# Nanobody substitutions against a Hymenobacter DUF6952 protein

The target is a DUF6952 family protein from Hymenobacter, or possibly one domain of it. Its modelled binding site is almost entirely helical and mixes hydrophobic side chains with charged and polar ones.

Target sequence: MQIPVITHLVETQSLASLQAAEVALLAGRPPAIDVPGADAAEQLTHVLVAQRWRHYMQAHGTGIAAARRAFAQRIRTWVGEQR

Starting nanobody (VHH) sequence: QVQLQESGGGLVAAGGSLRLSCAASGNTKYIIATGWYRQAPGKERELVASIDILGSTNYADSVKGRFTISRDNAKNTVYLAMASLKPEDTAVYYCAALDVVSPSSRYYDLRYADYWGQGTQVTVSS

Computed backbone of the complex, before any changes:
């Protein structure tokens, strides 16, 4: 999973385009948008995380930087708990 | 959050069959892999079977050909069909699931699963 890929998808694709890409990937078909990933599983991960960021932005009335920070903070908290 | 509830365990004679169920509730859209672990007394927990969001499956060598993992998306439920059961299959079976936003750098690595069930006992008598 690559944060720059997720950022680019959120910046360039609508929620509807991301959802259509999810449907295509689940059906074993190529998505209509360019979804980077080493395989279909990574492509699907990128699309699903991009959707979660868009939902966060809508729910909080915020931009992509806030969604990215919230996602990064969740990762740091989890690593801290492992210590 | 996601809750996992196992069911279908019990006592069965050697050579018999059981089907375990793992029902997921809560925010389940973002689960990318689900699997079954088992732990026998005095042994480490081991992965038995897994299924990912694309339907790709994996099995431990000890259960290949006898166990089948499957998923019913409409019910948010993953099944483990266990056939030709042996006394060595006796264990507590745990359901585990991986969220797409897991901080793990290893995609589909259920050792870092975010959600775990309470376990269901399977006992295979001689």
């Amino acid at each position: 999973m690559q944060i720059p890929v997720i950022t680019h998808l959120v910046e360039t694709q609508s929620l509807a385009s991301l959802q259509a890409a999810e449907v295509a990937l689940l059906a074993g078909r190529p998505p209509a948008i360019d979804v980077p990933g080493a395989d279909a599983a990574e492509q699907l991960t990128h699309v699903l995380v991009a959707q979660r960021w868009r939902h966060y932005m809508q729910a909080h009335g915020t931009g992509i930087a806030a969604a990215r920070r919230a996602f990064a903070q969740r990762i740091r908290t989890w690593v801290g708990e492992q210590r | 959050q996601v809750q996992l509830q196992e069911s279908g365990g019990g006592l069965v004679a050697a050579g018999g069959s059981l089907r375990l169920s793992c029902a997921a509730s809560g925010n389940t859209k973002y689960i990318i892999a689900t699997g079954w672990y088992r732990q026998a007394p005095g042994k480490e927990r081991e992965l038995v079977a897994s299924i990912d969001i694309l339907g790709s499956t994996n099995y431990a060598d000890s259960v290949k050909g006898r166990f089948t993992i499957s998923r019913d998306n409409a019910k948010n439920t993953v099944y483990l069909a266990m056939a030709s059961l042996k006394p060595e299959d006796t264990a507590v079976y745990y359901c585990a699931a991986l969220d797409v936003v897991s901080p793990s750098s290893r995609y589909y690595d259920l050792r870092y699963a975010d959600y775990w069930g309470q376990g269901t006992q399977v006992t295979v008598s001689s």

All structures and outcomes here are computed rather than measured. Residues are numbered sequentially along each chain, not by an antibody scheme. Each variant carries substitutions in the binder and is compared with its parent, the best design so far.

## Y30R and Y107R

Would Y30R with Y107R make the binder better?

Prediction: Probably not; it looks worse, and the parent stays. Tyr30 in CDR1 lies against target Leu48 and Arg52, while Tyr107 in CDR3 has no steady contact. The variant cannot be placed reliably. An arginine at 30 might repel target Arg52, but either substitution could be responsible.

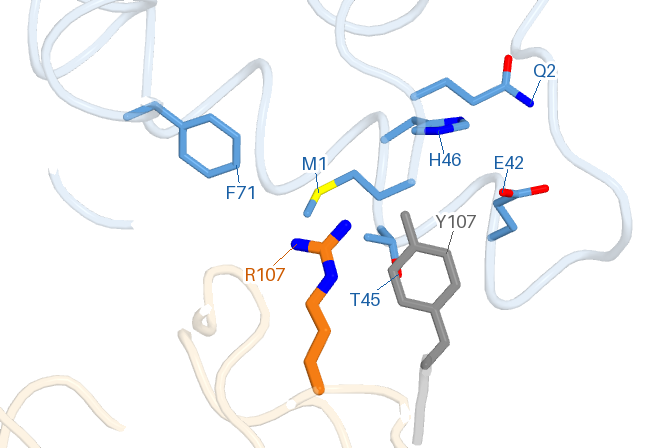
Y107R overlaid on the parent's pose near target Glu42, Thr45 and His46, with the old side chain gray, the new one orange and target residues blue. Throughout, dashed lines are the polar contacts of just the one model drawn; some don't hold up in repeat predictions, and the text doesn't count them.

## Y30V and L54I

Do Y30V and L54I compromise recognition of the target?

Prediction: Yes, recognition is compromised, and both are dropped. Leu54 in CDR2 nestles among target Leu26, Ala40, Ala41 and Leu44. No dependable pose emerges, but isoleucine's earlier branching may fit that patch poorly, and valine may lack the reach of binder Tyr30.

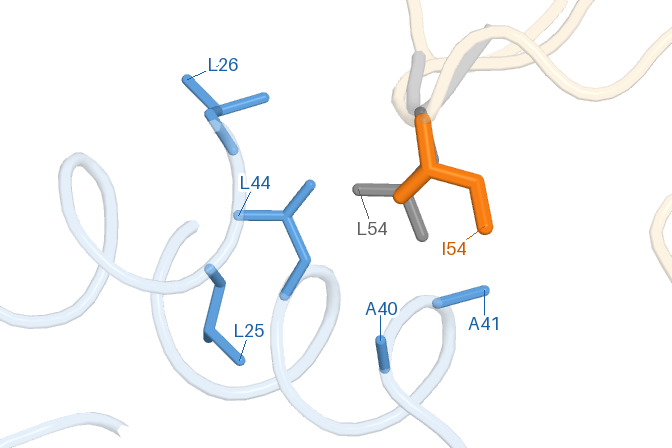
L54I overlaid on the parent's pose beside target Leu26, Ala40, Ala41 and Leu44.

## Y30N and L54I

If a variant with Y30N and L54I were built, would it beat the parent at binding?

Prediction: Probably not; it would fall short. Its placement is uncertain, though small, polar asparagine seems a poor replacement for a ring resting on target Leu48. Because L54I is again present, the two effects cannot be separated.

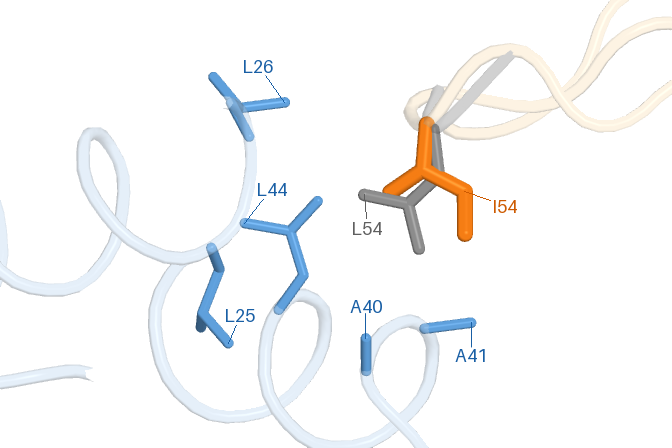
L54I from this variant, laid onto the parent's pose near target Leu25, Leu26 and Leu44.

## Y30K and P103G

Would Y30K with P103G improve the binder?

Prediction: Probably not; it looks worse. The parent's Pro103, in CDR3, rests against target Ile75 and Trp78, whereas the variant has no trustworthy pose. Glycine may loosen the loop, and lysine at 30 would bring positive charge near target Arg52.

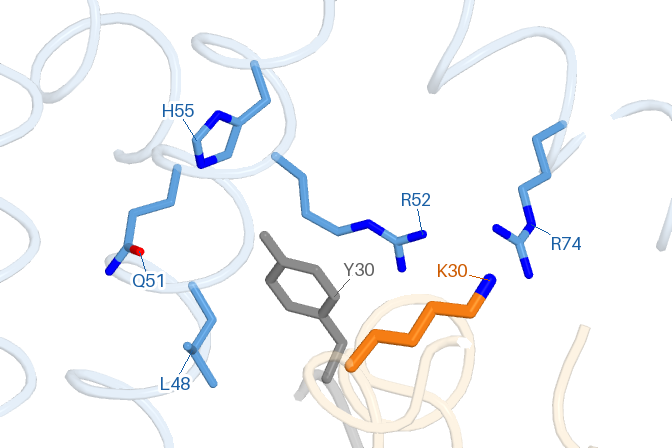
Y30K overlaid on the parent's pose near target Leu48, Arg52 and Arg74.

## K29S

Does K29S compromise recognition of the target?

Prediction: Yes, recognition suffers, so lysine stays. Lys29 in CDR1 forms a salt bridge with target Glu22 and a hydrogen bond with target Gln51. Serine is uncharged and probably too short to replace either, which may explain why no convincing complex is found.

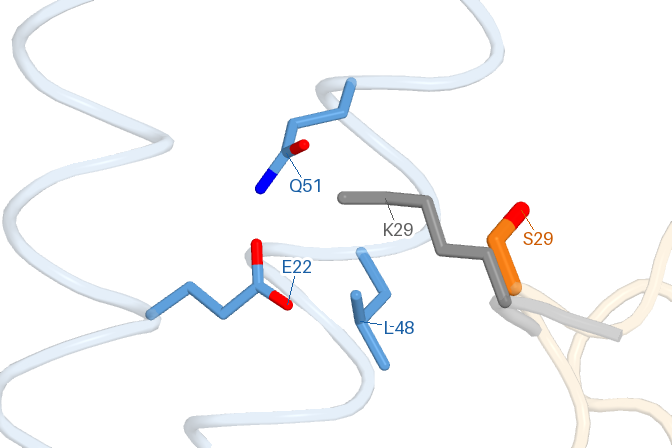
K29S overlaid on the parent's pose beside target Glu22, Leu48 and Gln51.

## I53A and D99S

Assuming the I53A and D99S variant were built, would it bind better than the parent?

Prediction: Probably not; it would fall short. Ile53 in CDR2 contacts target Leu26, and Asp99 in CDR3 forms a salt bridge with target Arg52. The new pose is unresolved; the loss of hydrophobic bulk, negative charge or both could be the cause.

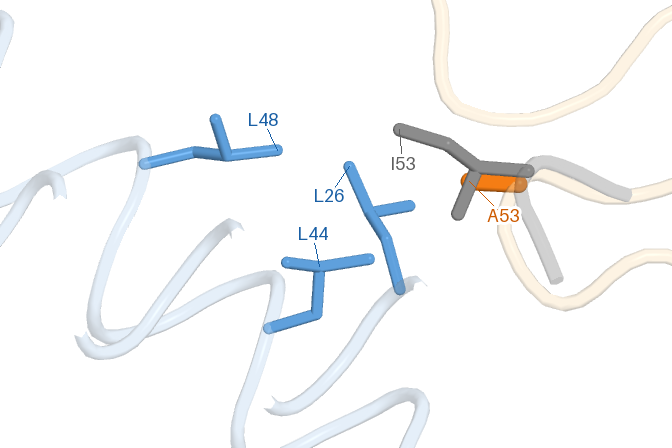
I53A overlaid on the parent's pose near target Leu26, Leu44 and Leu48.

## Y30E and P103L

Would Y30E with P103L make the binder better?

Prediction: Probably not; it looks worse, leaving the starting design as parent. Glutamate could complement target Arg52 but gives up the ring against target Leu48, while leucine may reshape CDR3. Without a reliable pose, these remain guesses.

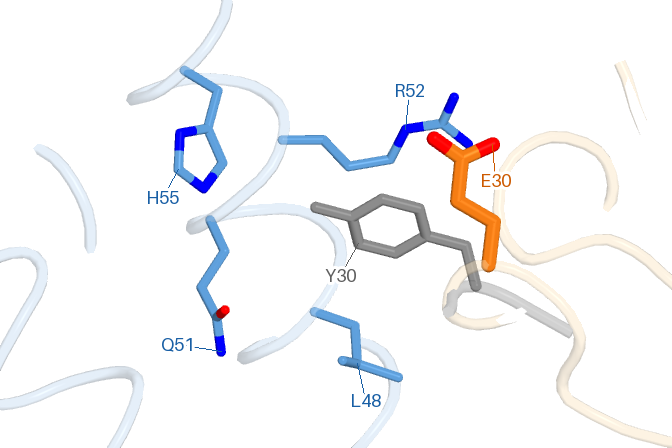
Y30E overlaid on the parent's pose near target Leu48, Gln51, Arg52 and His55.

## P103A and Y112F

Do P103A and Y112F compromise recognition of the target?

Prediction: No, recognition improves greatly, and both are carried forward. Binder position 103 leaves target Ile75 and Trp78, and the alanine only grazes target Met1 and Thr45. Phe112 in CDR3 brushes target Trp78, as the tyrosine did. These light contacts do not explain the gain. Lifting proline's backbone constraint may let CDR3 settle differently, but neither substitution is tested alone.

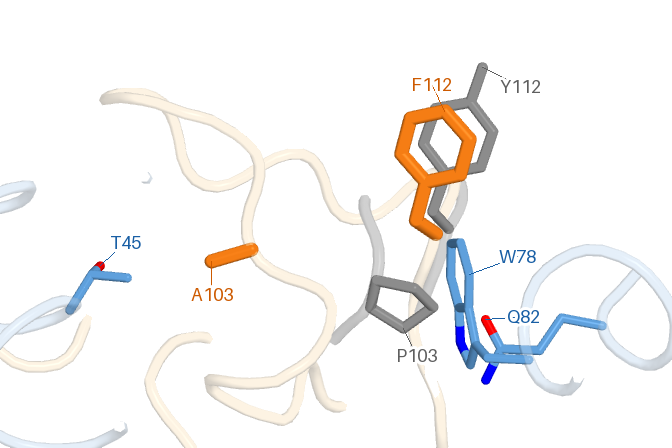
P103A and Y112F near target Thr45, Trp78 and Gln82, with the old binder laid onto the new pose.

## Y30F

If the Y30F variant were built, would it beat the parent at binding?

Prediction: Probably not; they would be about even, so tyrosine stays. Binder Phe30 still lies against target Leu48 and Arg52, exchanging a hydrogen bond to target His55 for packing against it and Gln51. Binder Ser105 also gains contact with target Met1. The ring appears sufficient without its hydroxyl.

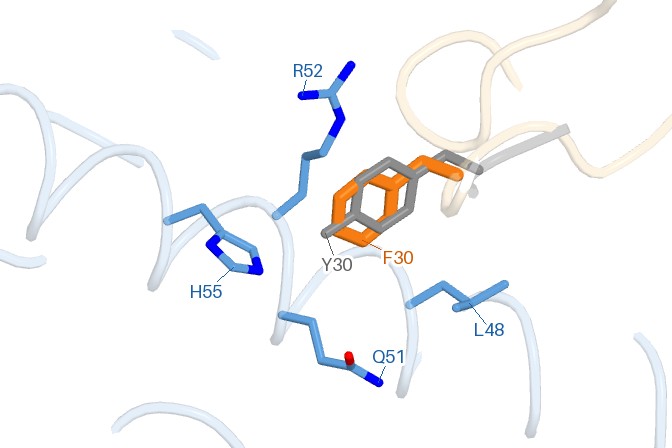
Y30F beside target Leu48, Gln51, Arg52 and His55.

## I32V and Y108H

Would I32V with Y108H make the binder better?

Prediction: Probably, yes, and this variant becomes the parent. Position 32 in CDR1 skims target Leu48 before and after. In CDR3, His108 gives up Tyr108's packing on target Ala41 and its hydrogen bond to that residue's backbone. Neighboring Tyr107 takes over both and also hydrogen-bonds to the backbone of target Thr45. This handover may explain the gain, though neither substitution can be credited separately.

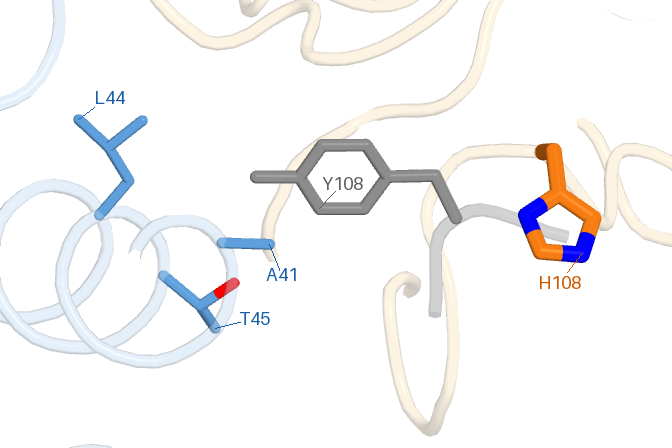
Y108H near target Ala41, Leu44 and Thr45.

## V32W and D99W

Do V32W and D99W compromise recognition of the target?

Prediction: Yes, severely, and neither is kept. In the parent, Val32 lightly touches target Leu48 and Asp99 pairs with target Arg52. The variant finds no credible pose, perhaps because two bulky rings crowd the interface while the charge pair is lost.

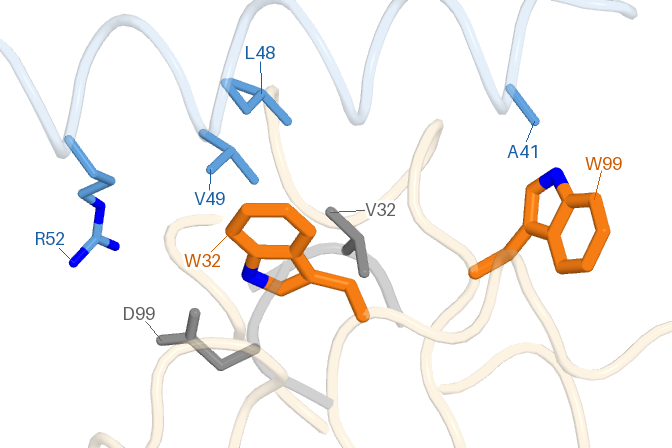
V32W and D99W near target Leu48, Val49 and Arg52.

## K29Y

Assuming the K29Y variant were built, would it bind better than the parent?

Prediction: Probably not; it would fall far short. Binder Lys29 engages target Glu22 and Gln51, whereas the tyrosine variant cannot be placed with confidence. Both a small and a large neutral replacement fare worse, suggesting that lysine's charge and flexible reach matter.

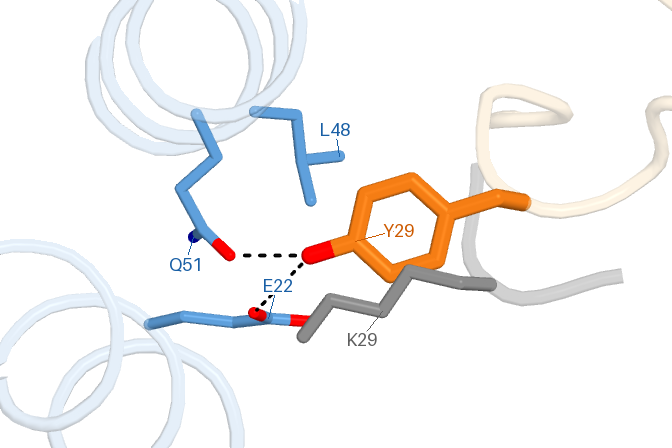
K29Y beside target Glu22, Leu48 and Gln51.

## L54Y and Y107M

Would L54Y with Y107M improve the binder?

Prediction: Probably not; it looks far worse, and the parent stays. Binder Tyr54 keeps leucine's contacts with target Ala40, Ala41 and Leu44, adding a hydrogen bond to the Ala40 backbone. Binder Met107, however, only brushes target Ala41 and Thr45, losing tyrosine's hydrogen bonds to both. That loss is a plausible cause, although a cost from Tyr54 cannot be excluded.

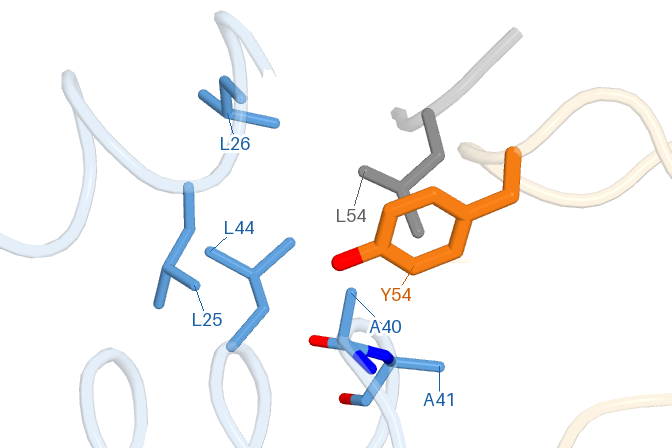
L54Y beside target Ala40, Ala41 and Leu44.

## V100H and Y107Q

Do V100H and Y107Q compromise recognition of the target?

Prediction: Yes, recognition is badly compromised, and both are discarded. Val100 in CDR3 sits against target Thr45, Leu48 and Val49, a largely nonpolar patch that may not accept the larger, polar histidine. Glutamine may also fail to reproduce binder Tyr107's packing and hydrogen bonds. No reliable pose is available to distinguish these ideas.

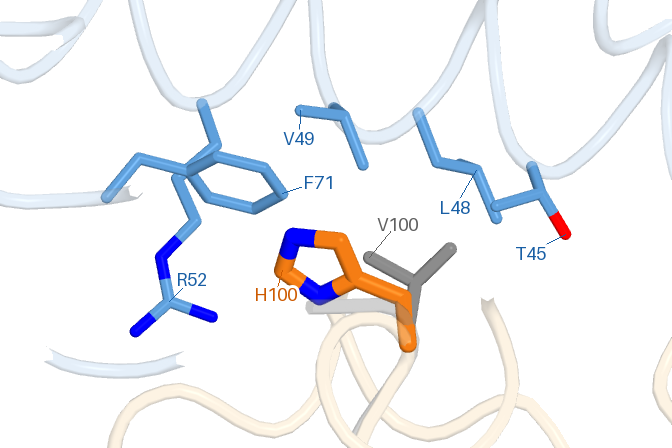
V100H near target Thr45, Leu48 and Val49.

## V101E

If the V101E variant were built, would it beat the parent at binding?

Prediction: Most likely, yes, and it is carried forward. Val101 in CDR3 rests against target Arg52 and Phe71. Glutamate preserves that packing and adds salt bridges to target Arg52 and Arg74. Its methylene groups apparently stand in for valine while its carboxylate complements the basic patch.

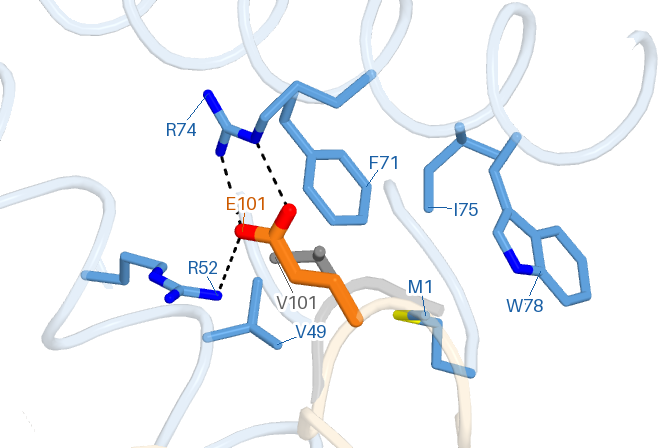
V101E beside target Arg52, Phe71 and Arg74.

## I53V and D99E

Would I53V with D99E make the binder better?

Prediction: Probably not; it looks about unchanged, so the parent is retained. The shorter binder Val53 keeps contact with target Leu26 but loses Leu44, and binder Glu99 preserves the salt bridge to target Arg52. Conserving each side chain's character seems to make the pair tolerable.

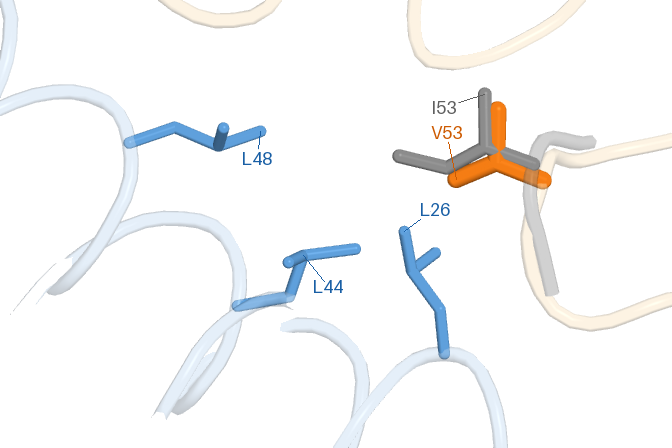
I53V near target Leu26, Leu44 and Leu48.

## The design with I32V, V101E, P103A, Y108H and Y112F

The best design overall carries these five substitutions. It is predicted to bind far better than the starting nanobody, with a confidently modelled interface.

Final sequence: QVQLQESGGGLVAAGGSLRLSCAASGNTKYIVATGWYRQAPGKERELVASIDILGSTNYADSVKGRFTISRDNAKNTVYLAMASLKPEDTAVYYCAALDVESASSRYHDLRFADYWGQGTQVTVSS

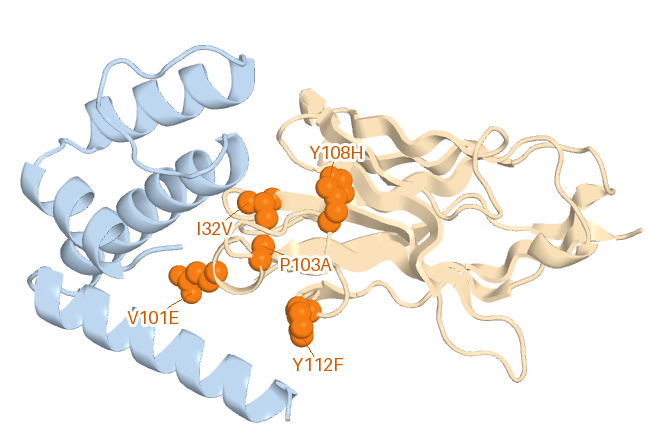
The final complex, with the target pale blue, the binder pale orange and side chains that differ from the start as orange spheres.

## What this target wants from a binder

The predictions favor complementary charges around a hydrophobic center. Binder Lys29 meets target Glu22, an acidic residue at 99 meets target Arg52, and binder Glu101 reaches target Arg52 and Arg74. An aromatic ring at 30 and a compact valine at 100 cover target Leu48, while aliphatic residues at 53 and 54 cover target Leu26 and Leu44.

In the favored CDR3 arrangement, Tyr107 hydrogen-bonds to target Ala41 and Thr45. Binder Ser102, Ser104, Ser105 and Phe112 add contacts that are not tested individually. P103A is supported only together with Y112F, and Y108H only with I32V.

The predictions argue most directly against replacing binder Lys29 with a neutral residue. On the weaker evidence of paired substitutions, they also disfavor losing the ring at 30, the acid at 99 or the tyrosine at 107, and adding bulk at 32 or 100.